An arginine stands at the edge of a largely hydrophobic patch on our target, an ERCC4 domain-containing protein. Facing that patch is a helical minibinder of 76 residues.

Here is the target: MSVLFIDSREPKQVTSVVQRIAAYEGLRCHVTPLEYGDYATEHAVCERKTAEDLLASSKDGRLFRQLGHALAVDKEMMLLVTGTTEPVDALYGLIASVMVRYGFQVLHEQSEQAGLWIMVKWLKKCEQRAQGRPHKLAVEVLVAKLLGVPLNVAQHIVVQYKPRELFALVTQGAEELKQVPGVGKRRIEQMQARMEQWLRYY

And here is the starting design: SRRRRRTARIIRRIFRIMREHRFSRKGLLSALELILMVAYGDSEEELLEFLREESGNFTPRQLRLLEKVVRDSFRQ

Folding the sequences together gives this model.
């Protein structure tokens, strides 16, 4: 039987709802401090934010630090965003940016209860998929998350460059990176912007 | 695999040090590069050599913590 770990810092009101859903889905719960995320199983982890918190944490750097911690997690990752906030255009743009630039799965659901239901079912399905398949951390996945590039681009990068070379080329914005399939001027600028985000918010 | 779990553990510990201790801009760049080297599977020797070469970018406490993470992780 899979265990759903609940971070002890989550609000009791939300924790109680998740515990009831988990019982319904046949998962045992354990409330404990989590190093990463708010809800976790062996093979999956979810971070939960309200729409207001998402926007606020993007401005004060907390969002990027939280996403950075996820780079070290050898699990399937989802960001659950509940509710809505103004300006809606900025919220939707940020959600899209998280998916495109950071490669995270995002579920945006205005109803908190509906979001929590989908989250628990998602965690359960990740565990079912993982049966007989141990989770793995591939270097290409980490490079993709760290530099904000699609996995296929990261695969080409890993084949072409060692870490010191890659890091130097990205920080310099070197034209040489265009040799990599899928890397043009815009992609180089995106990689540099991702590096600046790390530097700004750590 | 055992190697992948070690890799994930080292990277988590490096990120924790970065969160808990204020790094300079140069120190953050060096720590991110170290994380990439770990992901590539670089050896303990290569990681420690990198830290020695980049030692000027860290405080003595930061350097000791990073070296300890590397050494401890490869002893297991």
């Amino acid at each position: 039987m899979s265990v759903l770990f609940i971070d002890s810092r989550e609000p009791k009101q939300v924790t109680s709802v998740v515990q009831r859903i988990a019982a319904y889905e046949g998962l045992r719960c354990h409330v404990t401090p989590l190093e990463y995320g708010d809800y976790a199983t062996e093979h999956a982890v979810c971070e939960r934010k309200t729409a207001e918190d998402l926007l606020a944490s993007s401005k004060d750097g907390r969002l990027f630090r939280q996403l950075g911690h996820a780079l070290a997690v050898d699990k399937e990752m989802m960001l659950l965003v509940t509710g809505t906030t103004e300006p809606v255009d900025a919220l939707y743009g940020l959600i899209a940016s998280v998916m495109v630039r950071y490669g995270f799965q995002v579920l945006h659901e205005q109803s908190e209860q509906a979001g929590l239901w989908i989250m628990v079912k998602w965690l359960k399905k990740c565990e079912q998929r993982a049966q007989g398949r141990p989770h793995k951390l591939a270097v290409e996945v980490l490079v993709a998350k760290l530099l904000g590039v699609p996995l296929n681009v990261a695969q080409h990068i890993v084949v072409q460059y060692k870490p010191r070379e890659l890091f130097a080329l990205v920080t310099q914005g070197a034209e040489e990176l265009k040799q990599v399939p899928g890397v043009g001027k815009r992609r180089i600028e995106q990689m540099q912007a991702r590096m600046e985000q790390w530097l700004r918010y750590y | 695999s055992r190697r992948r779990r070690r890799t994930a553990r080292i990277i988590r510990r490096i990120f924790r040090i970065m969160r808990e201790h204020r790094f300079s801009r140069k120190g953050l760049l060096s720590a991110l590069e170290l994380i990439l080297m770990v992901a590539y599977g670089d050896s303990e020797e290569e990681l420690l050599e990198f830290l020695r070469e980049e030692s000027g970018n860290f405080t003595p406490r930061q350097l000791r913590l990073l070296e300890k993470v590397v050494r401890d992780s490869f002893r297991q």

That arginine is the target's Arg164, and the binder's third helix lies against it. The second helix runs across the target's Pro163, Phe167 and Leu199, while the first reaches its Glu35, His69 and Ala72. Every structure and outcome you will hear about is a computer prediction, with no laboratory measurement behind it. Each mutant is built on the best design so far and compared with it.

We begin with A39K. The binder's Ala39, in the second helix, rests against the target's Val139 and Leu142. Set against the starting design, predicted binding is weaker. No reliable pose emerges, perhaps because a long, charged lysine cannot fit where a methyl group meets hydrophobic side chains.

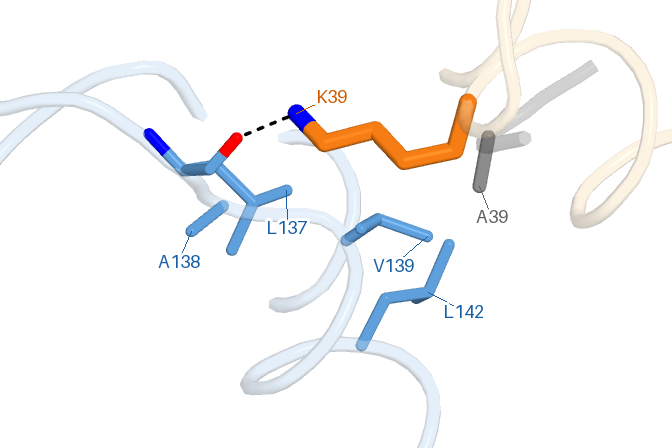
A39K beside the target's Val139 and Leu142, with the old side chain in gray, the new in orange and target residues in blue. The close-ups each come from a single predicted structure, whose polar contacts are dashed; a bond that most other predictions lack is treated as absent in the text.

Next door is Y40M. The binder's Tyr40 touches the target's Val139, Val158, Lys162 and Pro163 and hydrogen-bonds to the backbone of Tyr161. The substitution likely favors complex formation, by a wide margin. Methionine gives up the hydrogen bond, keeps Val158 and Pro163, and reaches Val143. Elsewhere, the binder's Ala8, Ile35 and Met37 gain contact with the target's Ala72, Leu146 and Arg164, respectively. A flexible, nonpolar chain probably lets the helix settle more snugly than a rigid ring does. We carry Y40M forward.

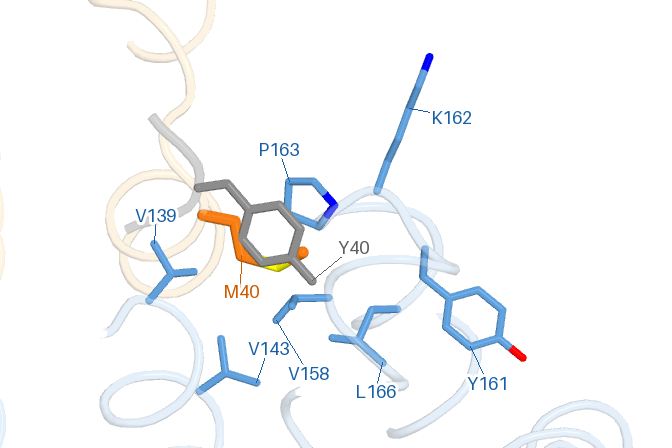
Y40M among the target's Val143, Val158, Tyr161 and Pro163.

Now take L28Y, where the binder's leucine lies against the target's Leu199 and Tyr202. Carrying it, the binder is predicted to interact far more weakly than the best design so far. It has no convincing placement, which suggests too little room for a hydroxyl-bearing ring.

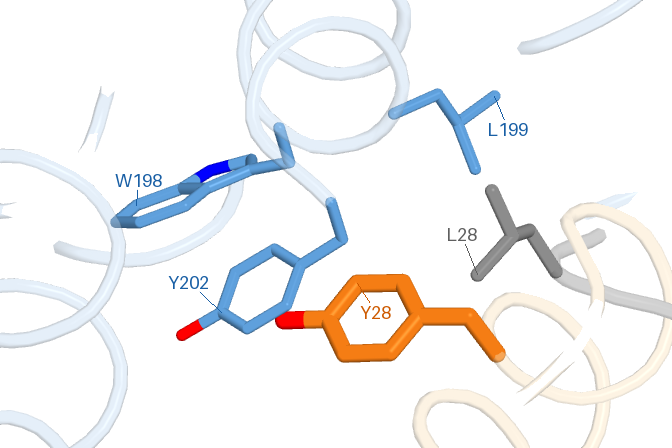
L28Y with the target's Trp198, Leu199 and Tyr202.

In R25F/L36M/M37I, the binder's Arg25 starts out in a salt bridge with the target's Glu196. Its Leu36 sits among the target's Leu146, Pro163, Leu166 and Phe167, and its Met37 meets Pro163 and Arg164. The modeled combination appears to impair binding severely, and no dependable pose results. Losing the salt bridge or reshaping the packing could each contribute.

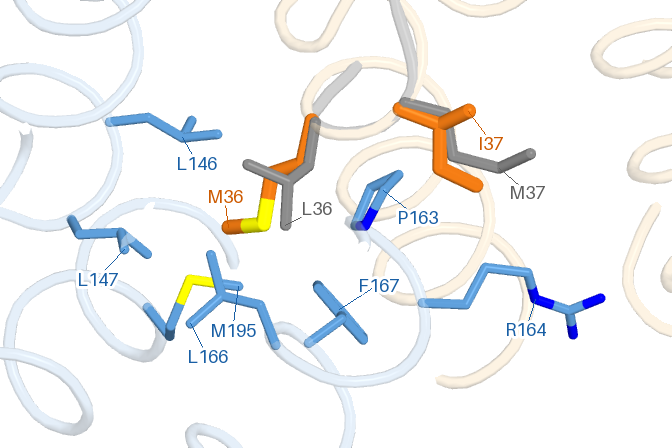
L36M/M37I laid onto the earlier design's pose, near the target's Leu146, Pro163, Arg164 and Phe167.

Consider L29T/E33R. Both original residues touch the target's Phe167; the binder's Leu29 also meets Leu199, and its Glu33 forms a salt bridge with Arg164. The pair makes for a much worse predicted binder, whose position is uncertain. Threonine offers less hydrophobic surface and the new arginine might repel Arg164, but we cannot separate these effects.

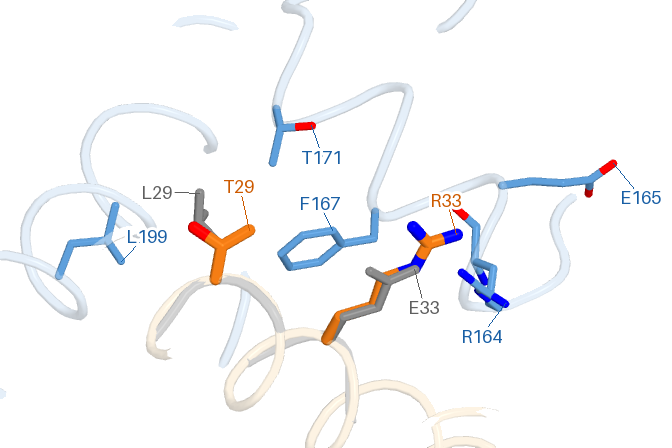
L29T/E33R laid onto the earlier design's pose, near the target's Arg164, Phe167 and Leu199.

With L32E we change a binder leucine nestled against the target's Phe167, Met195 and Trp198. The computed effect on binding is strongly unfavorable, and the complex has no trustworthy arrangement. Burying a carboxylate among these side chains would strip away its water without supplying a partner charge.

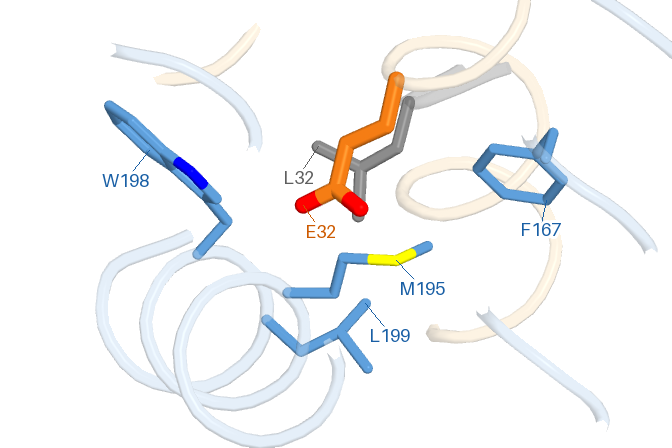
L32E facing the target's Phe167, Met195 and Trp198.

One helical turn along comes L36R, at the binder leucine surrounded by the target's Leu146, Pro163, Leu166 and Phe167. Against the best design so far, predicted binding is far weaker. Again the pose is unresolved; arginine is probably too long and too polar for this hollow.

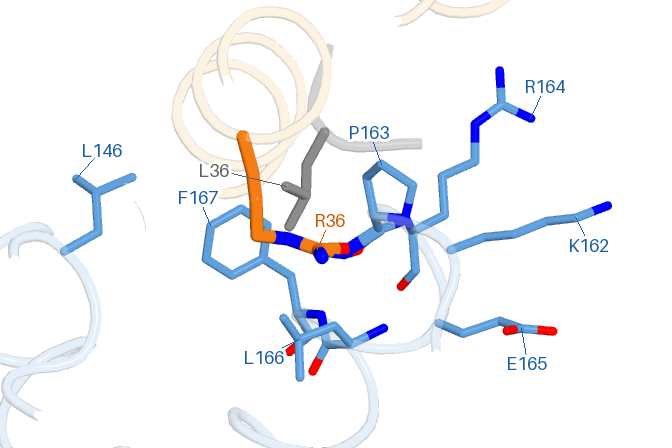
L36R among the target's Leu146, Pro163, Leu166 and Phe167.

A8F/F15N/L32W involves two binder helices. Ala8 touches the target's Ala72, Phe15 lies against its Gly68, Leu71, Trp198 and Tyr202, and Leu32 meets its Phe167, Met195 and Trp198. Together the substitutions likely disfavor complex formation. Phe8 extends to the target's Val73, Asp74 and Leu142, and Trp32 adds Leu146 and Leu147, while Asn15 makes only a hydrogen bond to Tyr202. Added bulk may not repay the lost aromatic packing, though no one substitution is isolated.

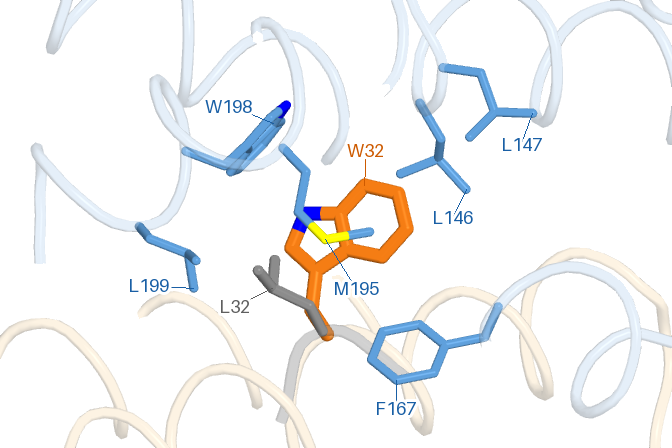
L32W with the target's Leu146, Leu147, Phe167, Met195 and Trp198.

Over in the binder's third helix, F50A replaces a ring that leans on the target's Arg164. This mutant's modeled interaction is much weaker than that of the best design so far. Alanine only grazes Arg164, and although the binder's Glu33 now presses against that arginine, its Arg12 loses packing with the target's Glu35 and Ala72. The ring may offer a cation–π interaction, or brace the binder's own helices.

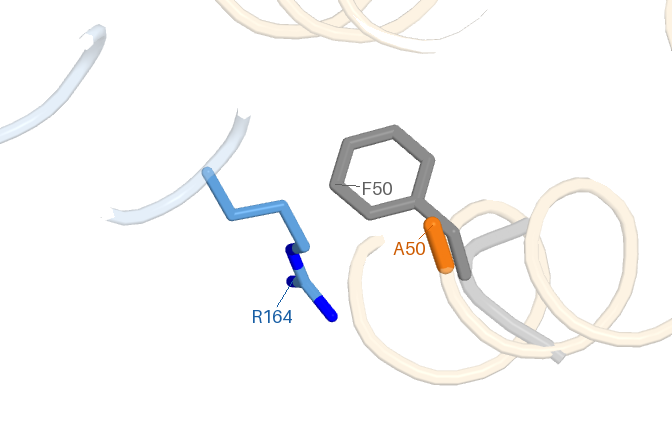
F50A opposite the target's Arg164.

In F15L/M18A/L36M, the binder's Phe15 and Met18 both start against the target's Tyr202, with Phe15 also reaching Gly68, Leu71 and Trp198, while its Leu36 occupies the hollow by Phe167. In the model, these substitutions greatly impair binding and leave no credible pose. All the replacements are nonpolar, so size and shape presumably matter too.

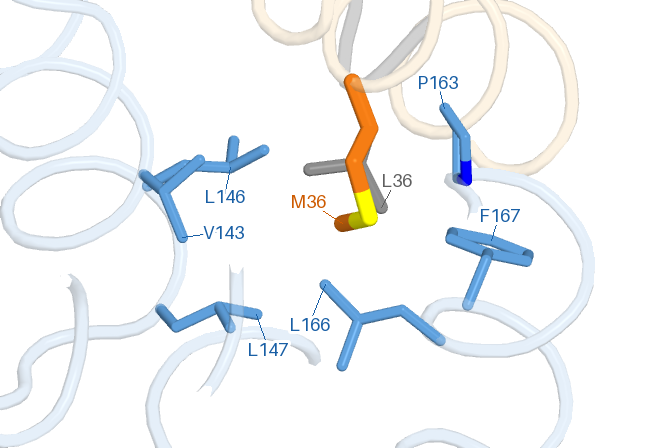
L36M near the target's Leu146, Pro163, Leu166 and Phe167.

Near the binder's N terminus we have R3Y/R4A. Arg3 has no lasting contact, and Arg4 lies against the target's Asp74 and Lys136. This makes for a better predicted binder. Tyr3 also finds no steady partner, Ala4 just brushes the target's Leu137, and the binder's Arg12 stops packing against the target's Glu35. These contacts do not explain the gain, though less positive charge near Lys136 might help. Both substitutions go forward.

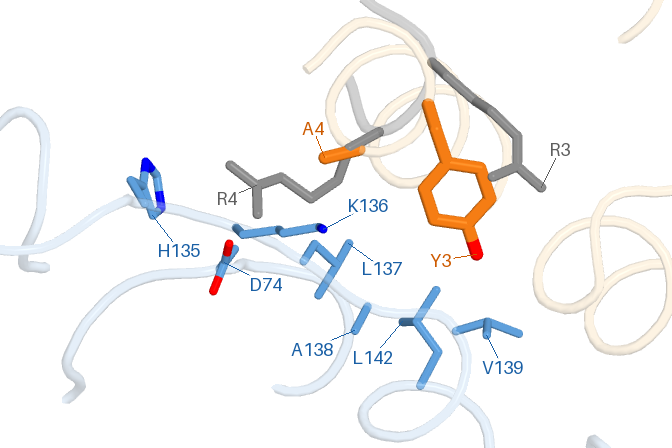
R3Y/R4A near the target's Asp74, Lys136 and Leu137.

Then comes A8D, at a binder alanine that now only skims the target's Ala72 and Leu137. Its predicted effect on binding is unfavorable. Aspartate holds no steady contact; it may be repelled by the target's nearby Asp74, or simply suit a helix less well.

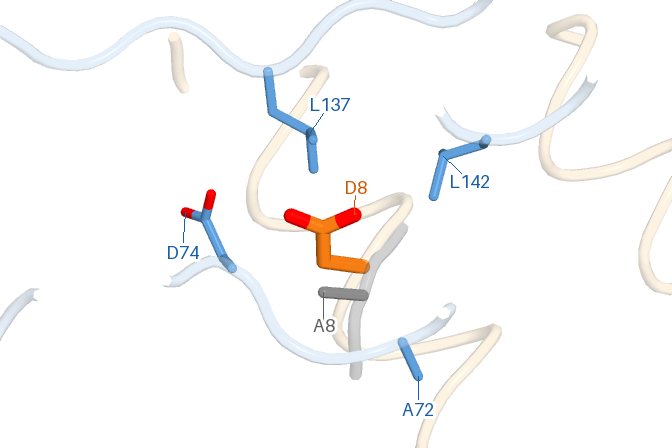
A8D near the target's Ala72, Asp74 and Leu137.

Now R19Y/L32Y/E33D. The binder's Arg19 hydrogen-bonds to the target's His69 and touches Tyr202, its Leu32 meets Phe167 and Trp198, and its Glu33 pairs with Arg164 beside Phe167. Compared with the best design so far, computed binding is far weaker. Tyr19 moves to the target's Arg62 and Arg65, Tyr32 spreads to Leu146, Met195 and Leu199, and the shorter Asp33 touches Pro163 and Arg164 without a salt bridge. Other contacts shift, with the binder's Phe15 leaving the target's Trp198. Lost polar pairings and a displaced fit are both plausible causes.

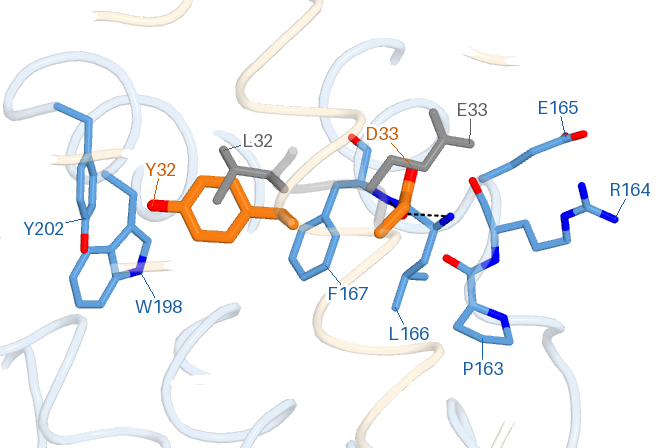
L32Y/E33D with the target's Pro163, Arg164, Phe167 and Trp198.

R19Q/L29V/E33L revisits the binder's Arg19 and Glu33, partners of the target's His69 and Arg164, along with its Leu29, which lies on Phe167 and Leu199. The combination likely disfavors complex formation, and strongly. Gln19 and Val29 keep their partners, but Leu33 can only rest against Arg164 and Phe167. The binder's Leu28 and Met37 also lose the target's Leu199 and Arg164, respectively. The missing salt bridge is a suspect, though it is never removed alone.

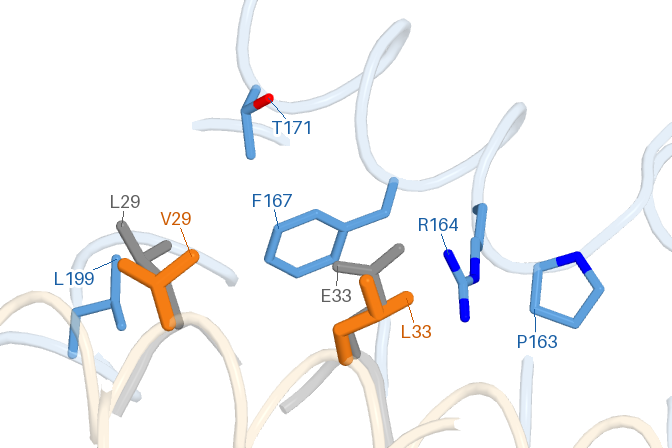
L29V/E33L near the target's Arg164, Phe167 and Leu199.

In Y3R/D42E/E54K, the binder's Tyr3 has no steady partner, its loop residue Asp42 hardly reaches the target's Pro163, and its Glu54 forms a salt bridge with Arg164. The predicted interaction is stronger than that of the best design so far. The restored Arg3 stays free, the longer Glu42 packs against Pro163, and Lys54 puts a positive charge near Arg164. The new packing may help, but the contacts do not really explain a gain despite that apparent repulsion. We keep all three.

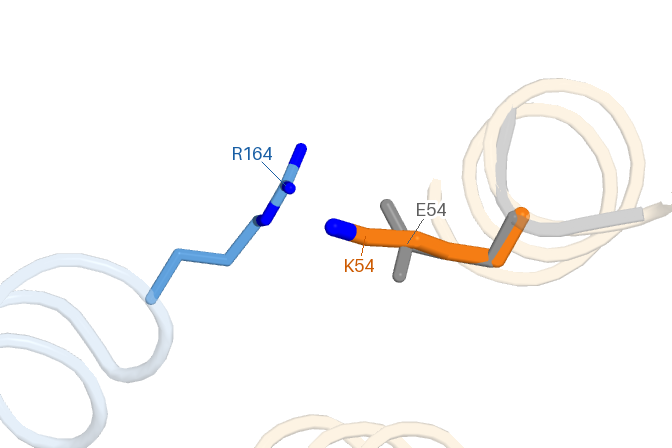
E54K beside the target's Arg164.

R16Q alters a binder arginine that forms a salt bridge with the target's Glu35. As modeled, it leaves binding essentially unaffected. Glutamine makes no lasting contact, but the binder's Arg12 regains packing against Glu35 and may compensate. Arg16 stays.

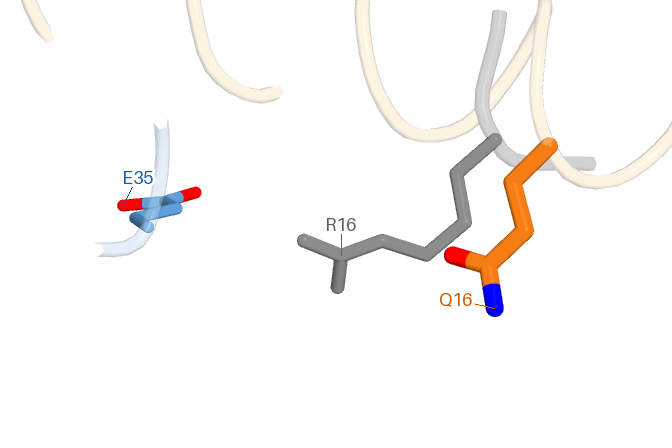
R16Q near the target's Glu35.

R25W changes the binder arginine paired with the target's Glu196. It makes for a far worse binder in the prediction. Tryptophan lies against the target's Leu199 instead, apparently a poor exchange for the charge pair. That also fits the earlier mutant containing R25F.

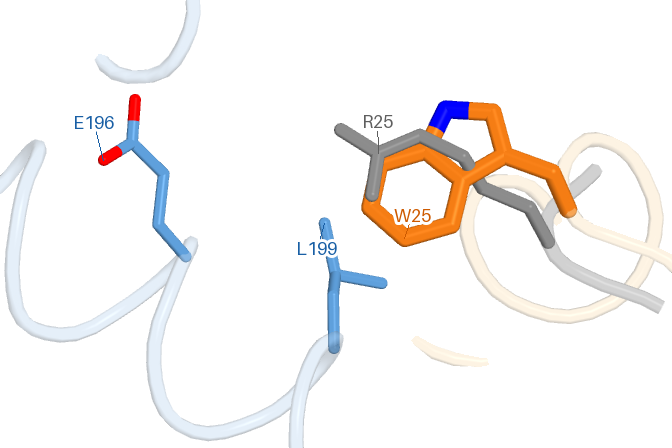
R25W with the target's Glu196 and Leu199.

In F15V/R19L/K54D, the binder's Phe15 starts against the target's Gly68, Leu71, Trp198 and Tyr202, its Arg19 hydrogen-bonds to His69, and its Lys54 sits near Arg164. The computed effect on binding is highly unfavorable, with no reliable pose. Any attraction between the new aspartate and Arg164 seems insufficient to offset the loss of the ring and the hydrogen bond.

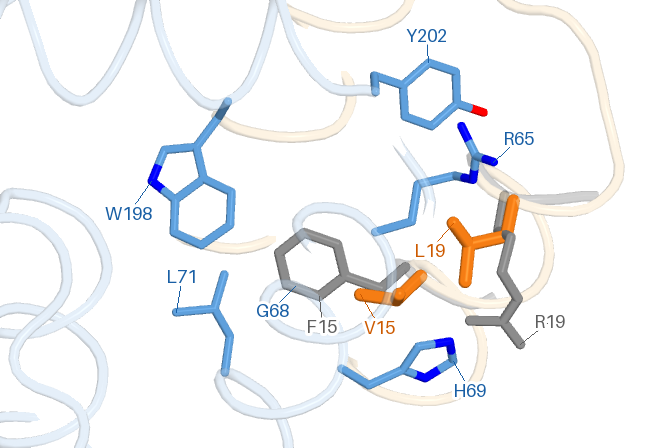
F15V/R19L near the target's Gly68, His69, Leu71, Trp198 and Tyr202.

The best design overall therefore carries R4A/Y40M/D42E/E54K. Its interface is modeled with confidence, and it is predicted to bind far better than the starting design.

Here is its sequence: SRRARRTARIIRRIFRIMREHRFSRKGLLSALELILMVAMGESEEELLEFLREKSGNFTPRQLRLLEKVVRDSFRQ

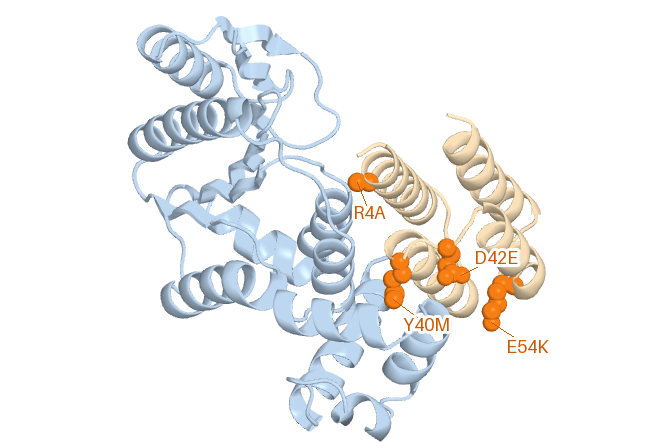
The final complex, with the target in pale blue, the binder in pale orange and the side chains that differ from the start as orange spheres.

So what does this target want? The predictions favor a well-fitted hydrophobic face on the binder's second helix: leucines at 28, 32 and 36 against the target's Leu199, Trp198, Phe167 and Leu146, a small alanine at 39, and a flexible methionine at 40 reaching Val143 and Val158. Around that face, they favor the binder's Arg25 opposite the target's Glu196 and its Phe50 against Arg164. The binder's Phe15, Leu29 and Glu33 also look worth keeping, as does a hydrogen-bonding side chain at 19, although these were changed only in combinations.

What the predictions discourage is charge at binder positions 32, 36 and 39, an acid at 8, and tyrosine at 28 or 40. Salt bridges need judging individually, since those made by the binder's Arg16 and Glu54 appear dispensable, while the one from Arg25 to the target's Glu196 looks well worth preserving.